# Substitutions in a minibinder against a Shewanella acetyltransferase

The target is an acetyltransferase from Shewanella.

Target sequence: MDISVVESFETTGLASSQDVRDALSSLLIDSVDSGASVGFVTPFSHADAMAYWDGVEADINSGMRKLILACDGDEILGCVQLSTTDKRNGLHRGEVEKLMVRTSARGKGIAKKLMLKLEGLALELDRTLIVLDTRKGDVASTLYINLGYSFAGEIPNFALSSSGEYEATVLFYKEL

Starting binder sequence: MSELEEELEERAEEFLEFFEAILKRIEESKDDPRAFKFYEELLPKLIKDFEEYLEEYEEEEEEEEEEQ

Backbone model:
Amino acid sequence: MDISVVESFETTGLASSQDVRDALSSLLIDSVDSGASVGFVTPFSHADAMAYWDGVEADINSGMRKLILACDGDEILGCVQLSTTDKRNGLHRGEVEKLMVRTSARGKGIAKKLMLKLEGLALELDRTLIVLDTRKGDVASTLYINLGYSFAGEIPNFALSSSGEYEATVLFYKEL
Amino acid sequence: MSELEEELEERAEEFLEFFEAILKRIEESKDDPRAFKFYEELLPKLIKDFEEYLEEYEEEEEEEEEEQ
């Protein structure tokens, strides 16, 4: 299993950029369908997933986002994104987004490896303050705590769930 | 050691690391009621997640024994 930073969807080592988009879309759909709070609700189509990744590609090309993949051969097992701002008062900050591991590959330490790679990349980019938010009550918070992230608070009614109810988000940060 | 047993060992080590990290945060936050409540409420969720894994492990182990 390899952990790598995506330089472009054309050069990921998979057979084609369309294969990358399809594999990423499959991963996102798997996460949404399993109830992960990644910003989408069901029903969530392949077309919806493709549109999301088009936006990510644009941000990667502009230098405002980094995508990190965990791969086993041609299969994408997980991913995470580092989002950055070009505002002069925020050049030290980065945000973690869309940490996902395929349901069939969970419990193998992949999320931790993705986060460690992300933190290393953030240091290379001089982004020494990392922030993130995650759904209140998710066990994913235990991963962030184990990695040394600090609880900063929560915001009620932050996101709509698939059940139609609003859920709180929890804010974390870490100084690298 | 089988692949199934190796996975169990990794998951148990991960569980213990997470458990200890949360306990440390509970102790550090005893004077901050919001943080304390947040960390304290994570323990039963972590335990339940690991219990569900153990049930799956036991089912897979039984299936492997029956196939032999």

All structures and effects on binding described here are computed predictions, and none has been measured in an experiment.

Design 1. The substitution L42A, in the binder's second helix, is predicted to be harmless, performing about as well as the starting design. L42 packs against S141 and T142 on a target helix, whereas alanine only grazes T142 and I145. Elsewhere, binder I22 gains contact with target I145, while binder R25 loses its packing on I145 and binder L46 loses its packing on T142. The leucine side chain appears dispensable, but removing it brings no advantage here, and the starting design remains the parent.

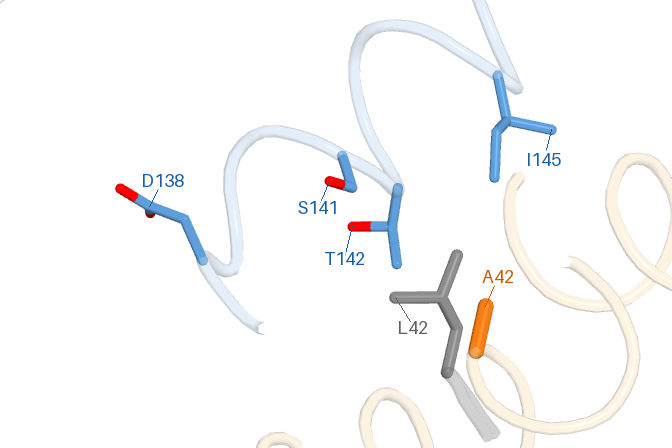
L42A is shown with target D138, S141, T142 and I145, with the old side chain in gray, the new one in orange and the target's residues in blue. Here and below, any dashes link polar atoms that lie close in one sampled model; some don't hold up in repeat predictions, and the text doesn't count them.

Design 2. Together, E14T and I22A in the first helix are predicted to be harmful. E14 lies at the margin of the interface near target G109, and I22 rests against target T142. Neither replacement keeps a steady contact with the target, and binder L42 also comes away from target S141. Shortening I22 removes nonpolar packing and is the more likely cause, although the two substitutions are not tested separately. Neither is kept.

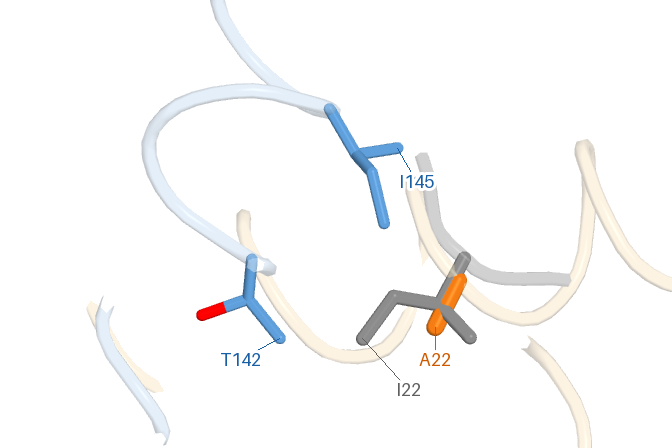
The I22A site is shown with target T142 and I145.

Design 3. A harmful effect is predicted for E17R, in the first helix. The glutamate makes light contact with target K112 and N146, and arginine retains only the contact with N146. Binder R25 also loses its hydrogen bond to the backbone of target G148, and binder L46 no longer packs on T142. The substitution puts a positive charge near the target lysine where there was a negative one, so it plausibly turns an attraction into a repulsion. The parent is unchanged.

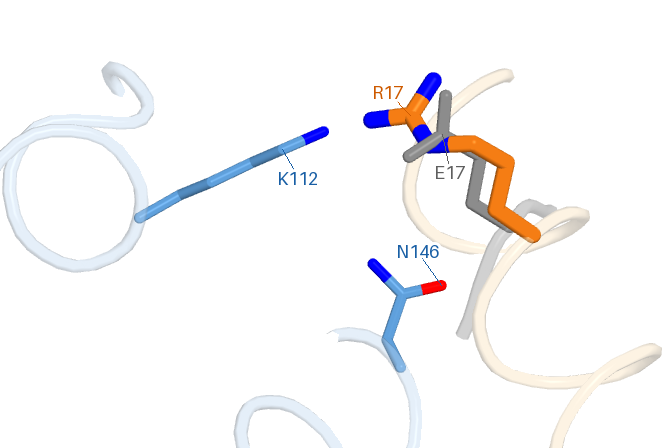
E17R is shown with target K112 and N146.

Design 4. L42D is predicted to be very harmful. The parent's leucine lies against target S141 and T142, but with aspartate the model finds no reliable arrangement of the complex. Because alanine is tolerated here, the loss of leucine's bulk is unlikely to be the explanation. More probably, a carboxylate is costly to remove from water at this packed site, and the nearby target D138 may repel it. The substitution is discarded.

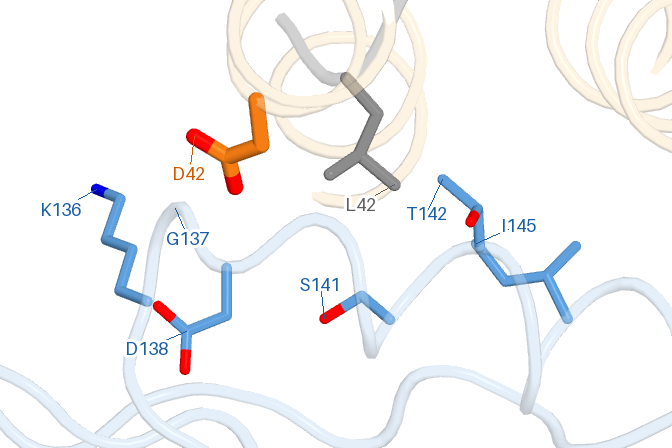
L42D, laid onto the parent's pose, is shown with target K136, G137, D138, S141, T142 and I145.

Design 5. The first-helix substitution A21F is predicted to be harmful. A21 sits against N146 on the target helix, and the phenylalanine variant cannot be placed on the target with confidence. An alanine that already reaches the target implies that the two helices run close together at this point, probably leaving too little room for an aromatic ring. The parent keeps A21.

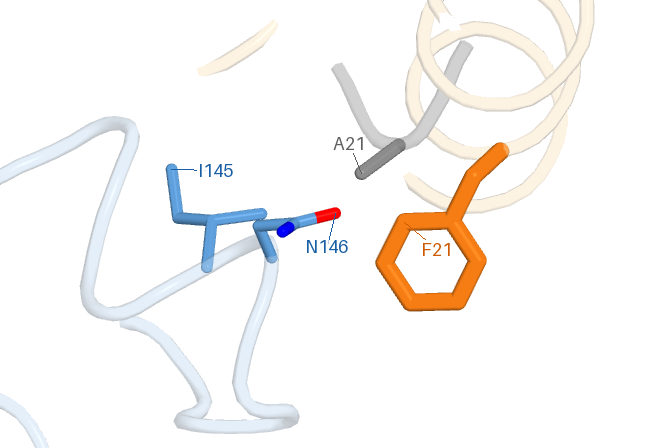
A21F is shown with target I145 and N146.

Design 6. Combining E17Y and R25H, both in the first helix, is predicted to be severely harmful. In the parent, E17 lies near target K112 and N146, while R25 packs on I145 and donates hydrogen bonds to the backbone of the target loop at G148 and Y149. No dependable binding geometry emerges for the variant. Histidine lacks arginine's reach and its array of hydrogen-bond donors, and tyrosine removes the negative charge near K112. Either could contribute, and both are dropped.

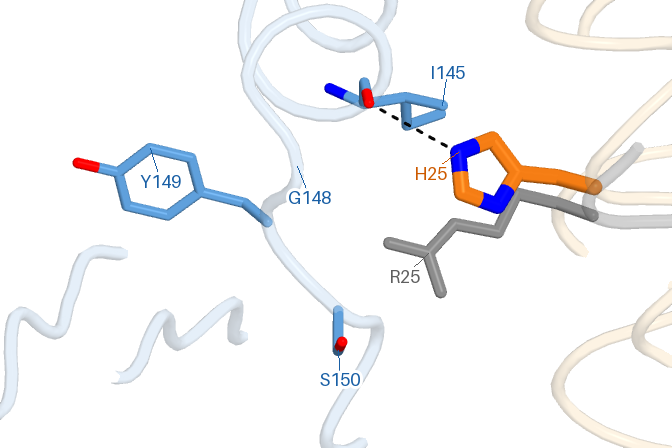
The R25H site is shown with target I145, G148, Y149 and S150.

Design 7. R11Y, early in the first helix, is predicted to be harmful. Arginine and tyrosine both pack against G107 in a target loop, and the only contact lost is a distant one, between binder L46 and target T142. The contacts do not clearly explain the result, though they show that an aromatic ring reaches no additional target residue from this position. R11 stays.

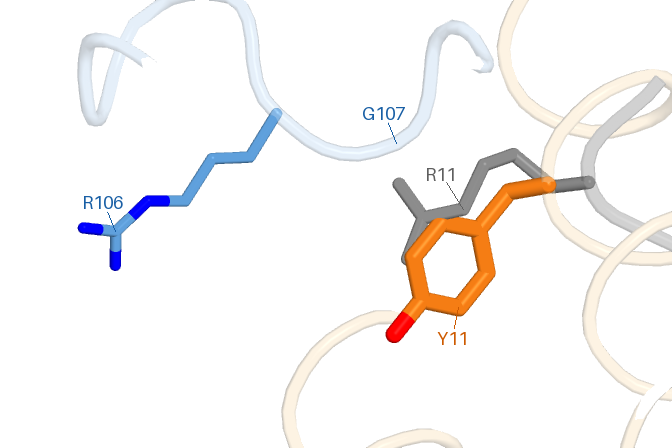
R11Y is shown with target R106 and G107.

Design 8. The prediction for L46Y, in the second helix, is that it is harmful. Tyrosine packs on target T142 as leucine does, but the binder's first helix loosens: R11 leaves target G107, A21 leaves N146 and I22 leaves T142. This pattern suggests that the larger side chain keeps its own contact by shifting the way the binder sits on the target. The substitution is not carried forward.

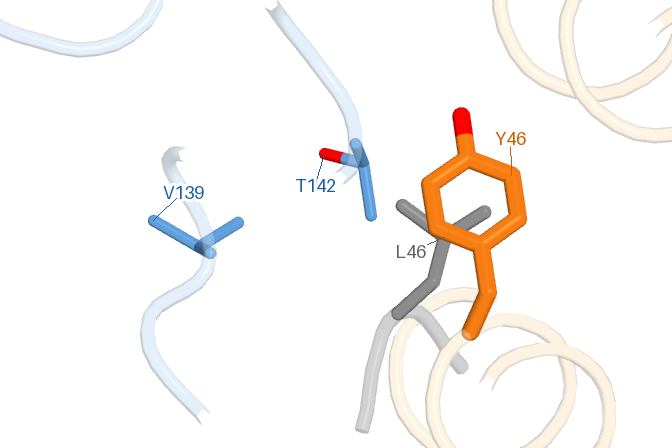
L46Y is shown with target V139 and T142.

Design 9. The second-helix pair F38W and K45R is predicted to be strongly harmful. F38 fits against F151, V170 and F172, a nonpolar patch on the target's strands, and K45 lies along the target loop at G137. With both replaced, the position of the binder becomes uncertain. Each substitution preserves the general chemistry while adding bulk. Tryptophan may be too large for the space that phenylalanine fills, but a contribution from arginine cannot be excluded. The parent is retained.

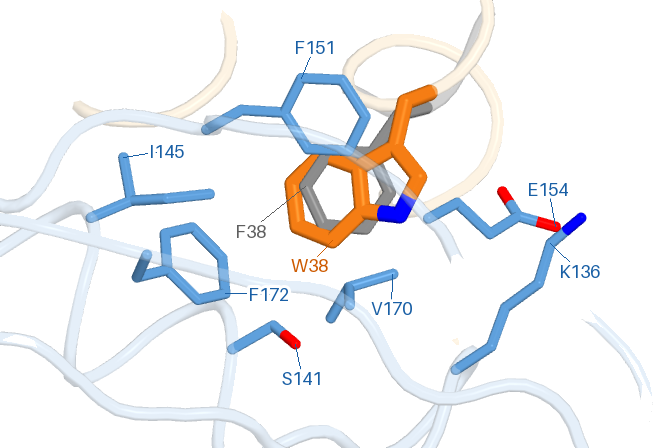
F38W is shown with target residues including S141, I145, F151, V170 and F172.

Design 10. R11F with L46N is also predicted to be very harmful. The parent uses R11 to contact target G107 and L46 to contact target T142, and the variant yields no trustworthy model of the complex. Asparagine puts a polar amide in place of a nonpolar packing group and suits a helix less well than leucine. Phenylalanine resembles the tyrosine that was unfavorable at position 11 in design 7. The effect cannot be assigned to either alone, and neither is adopted.

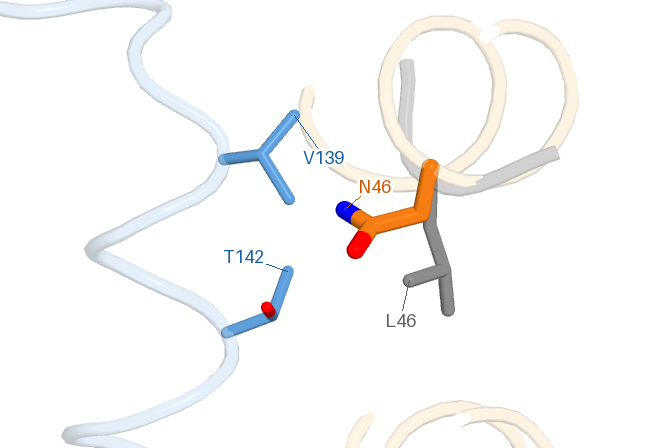
L46N, laid onto the parent's pose, is shown with target V139 and T142.

Design 11. E6K in the first helix and K45V in the second are together predicted to be helpful. Position 6 has no steady contact with the target as either glutamate or lysine. At position 45, the lysine's contact with target G137 gives way to valine packing on target V139, and binder I22 replaces R25 against target I145. Pairing two compact nonpolar side chains is a plausible source of the gain, although E6K changes the binder's charge and its share is not isolated. This design becomes the parent, carrying both substitutions.

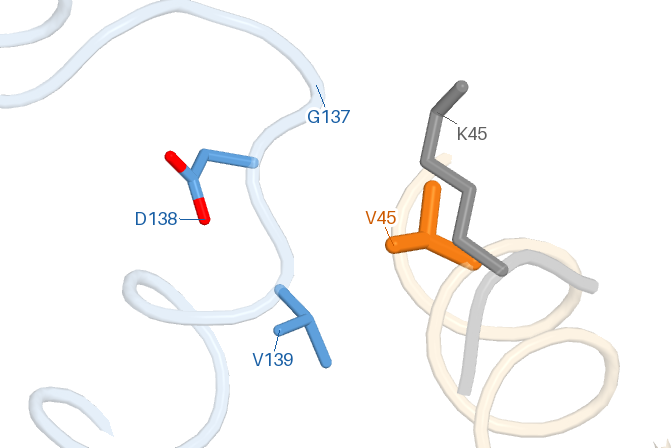
K45V is shown with target G137, D138 and V139.

Design 12. On the new parent, F38W with Y39F is predicted to be highly harmful. F38 occupies the target patch formed by F151, V170 and F172. Its neighbor Y39 packs on target I145 and F151 and hydrogen bonds to the F151 backbone. The model does not settle on a bound arrangement for the variant. Phenylalanine lacks the hydroxyl that tyrosine offers for such a bond, and F38W has now appeared in two very unfavorable pairs. Both substitutions are suspect, but neither is tested alone, and both are discarded.

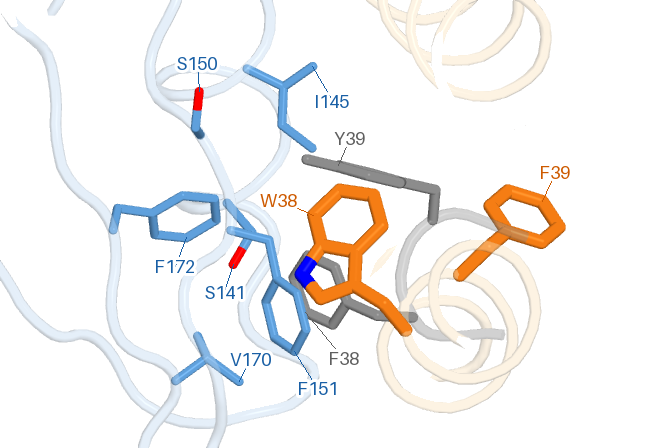
F38W and Y39F, laid onto the parent's pose, are shown with target S141, I145, S150, F151, V170 and F172.

Design 13. The single substitution E10F, in the first helix, is predicted to be helpful. E10 makes no lasting contact with the target, whereas phenylalanine lies across the target loop formed by G107, K108 and G109. Binder R25 also gains packing on target S150. Glycines leave the loop's backbone exposed, which probably gives a flat ring a surface to rest on and extends the interface at its edge. E10F joins E6K and K45V in the parent.

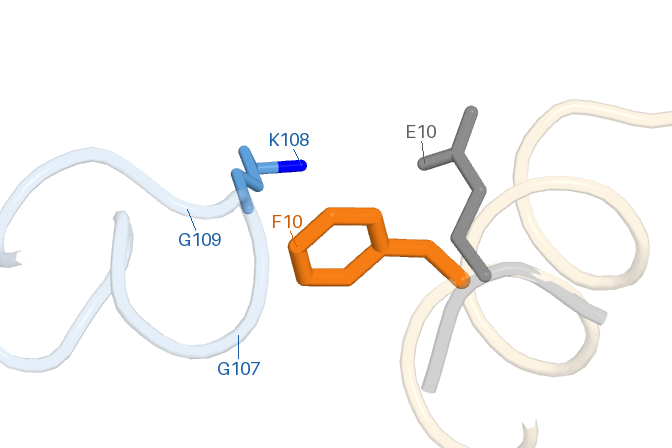
E10F is shown with target G107, K108 and G109.

Design 14. Nearby in the first helix, F18L is predicted to be harmful. F18 spans target T142, L143 and N146, while leucine keeps T142 and N146 but does not reach L143. Binder I22 loses contact with target I145. Binder R25 rearranges, giving up hydrogen bonds to S150 and the G148 backbone in exchange for packing on I145 and a hydrogen bond to its backbone. Nonpolar character alone seems insufficient here, and the breadth of the ring probably helps seat the helix. F18 is retained.

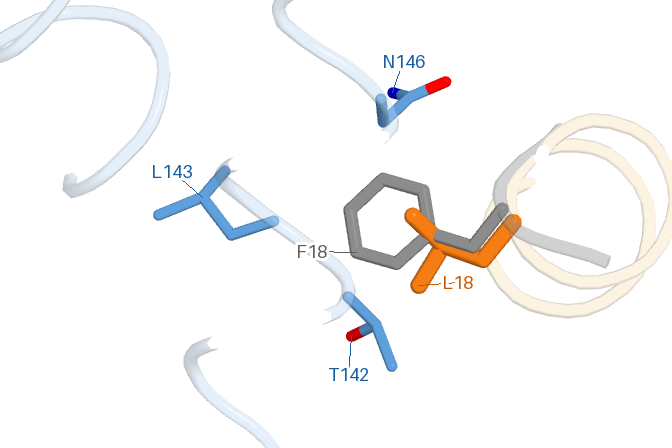
F18L is shown with target T142, L143 and N146.

Design 15. A large harmful effect is predicted for Y39R. Tyrosine combines packing on target I145 and F151 with a hydrogen bond to the F151 backbone, and the arginine variant has no well-supported placement on the target. Arginine can donate hydrogen bonds, but its flexible, charged side chain is probably a poor substitute for a rigid ring against these nonpolar residues. The parent keeps Y39.

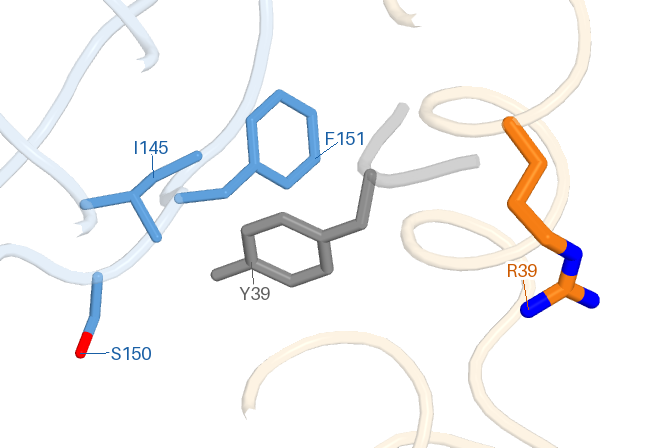
Y39R, laid onto the parent's pose, is shown with target I145, S150 and F151.

Design 16. L42A, now made in a parent carrying E6K, E10F and K45V, is predicted to be helpful. In this parent L42 packs only on target S141. Alanine again just brushes T142 and I145, and binder F38 gains packing on target I145. The smaller side chain may let the second helix settle more closely against the target. The same substitution was neutral in design 1, so its value appears to depend on the surrounding sequence. This design becomes the parent.

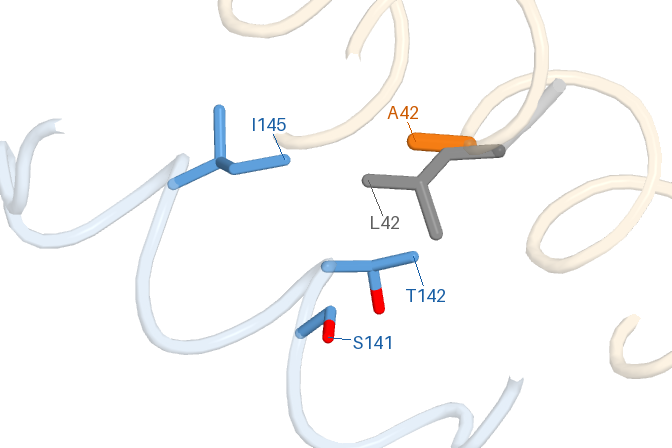
L42A is shown with target S141, T142 and I145.

Design 17. A21S is predicted to be harmless, with no clear gain or loss. Serine preserves the alanine's packing on target I145 and N146 and adds a hydrogen bond to N146. That bond may only repay the cost of taking the hydroxyl out of water and of serine's weaker preference for helices. Together with design 5, the result suggests that small size matters more than polarity at this position. The parent keeps A21.

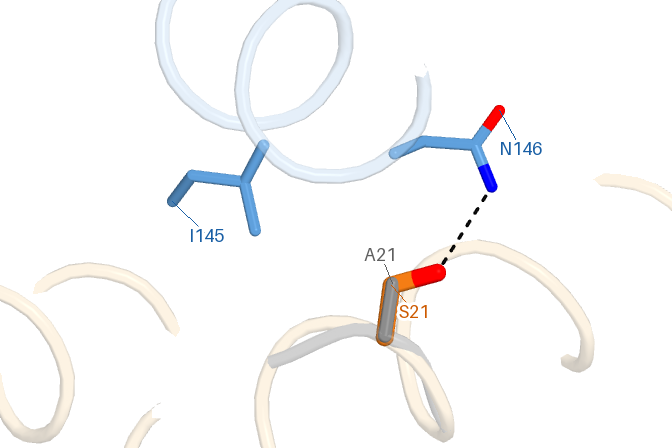
A21S is shown with target I145 and N146.

Design 16 is the best overall and carries E6K, E10F, L42A and K45V. It is predicted to be a large improvement on the starting design, and its interface is modelled with confidence.

Final binder sequence: MSELEKELEFRAEEFLEFFEAILKRIEESKDDPRAFKFYEEALPVLIKDFEEYLEEYEEEEEEEEEEQ

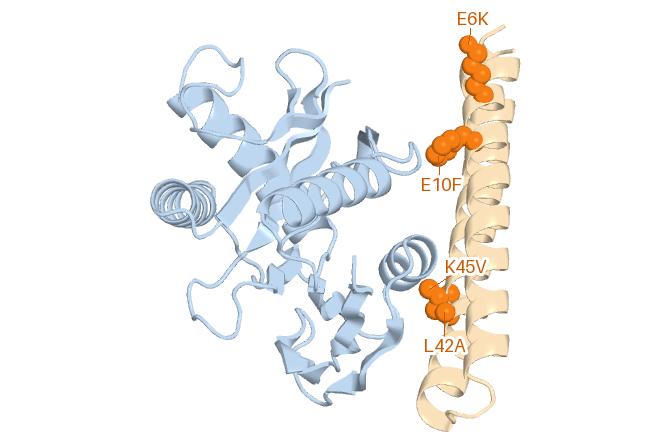
The final complex is shown with the target in pale blue, the binder in pale orange and the side chains that differ from the start as orange spheres.

The predictions favor a binder that covers the target helix from V139 to N146 and the adjoining strands with closely fitted, mostly nonpolar side chains. Binder F18 lies against target T142, L143 and N146, supported by I22 on T142 and I145 and by L46 on T142. Binder F38 fills the patch formed by target I145, F151, V170 and F172, while Y39 supplies both a ring and a hydrogen bond to the F151 backbone, with A35 packing on F151 alongside. Binder positions 21 and 42 suit small, uncharged residues, with alanine or serine at 21 and alanine at 42.

At the edges, the predictions favor phenylalanine at binder position 10 over the target's G107–G109 loop, with arginine kept at 11. Valine at 45, introduced together with E6K, joins binder D49 against target V139. The polar contacts to preserve are the salt bridge that binder E17 forms with target K112 in the final model, and the hydrogen bonds from binder R25 to target S150 and the backbone of G148 and Y149.

The predictions disfavor aromatic rings at binder positions 11, 21 and 46, a negative charge at 42, arginine at 17 or 39, and the smaller leucine at 18. I22A, R25H, F38W, Y39F and L46N also warrant caution, although each is unfavorable only as part of a pair and none is tested alone.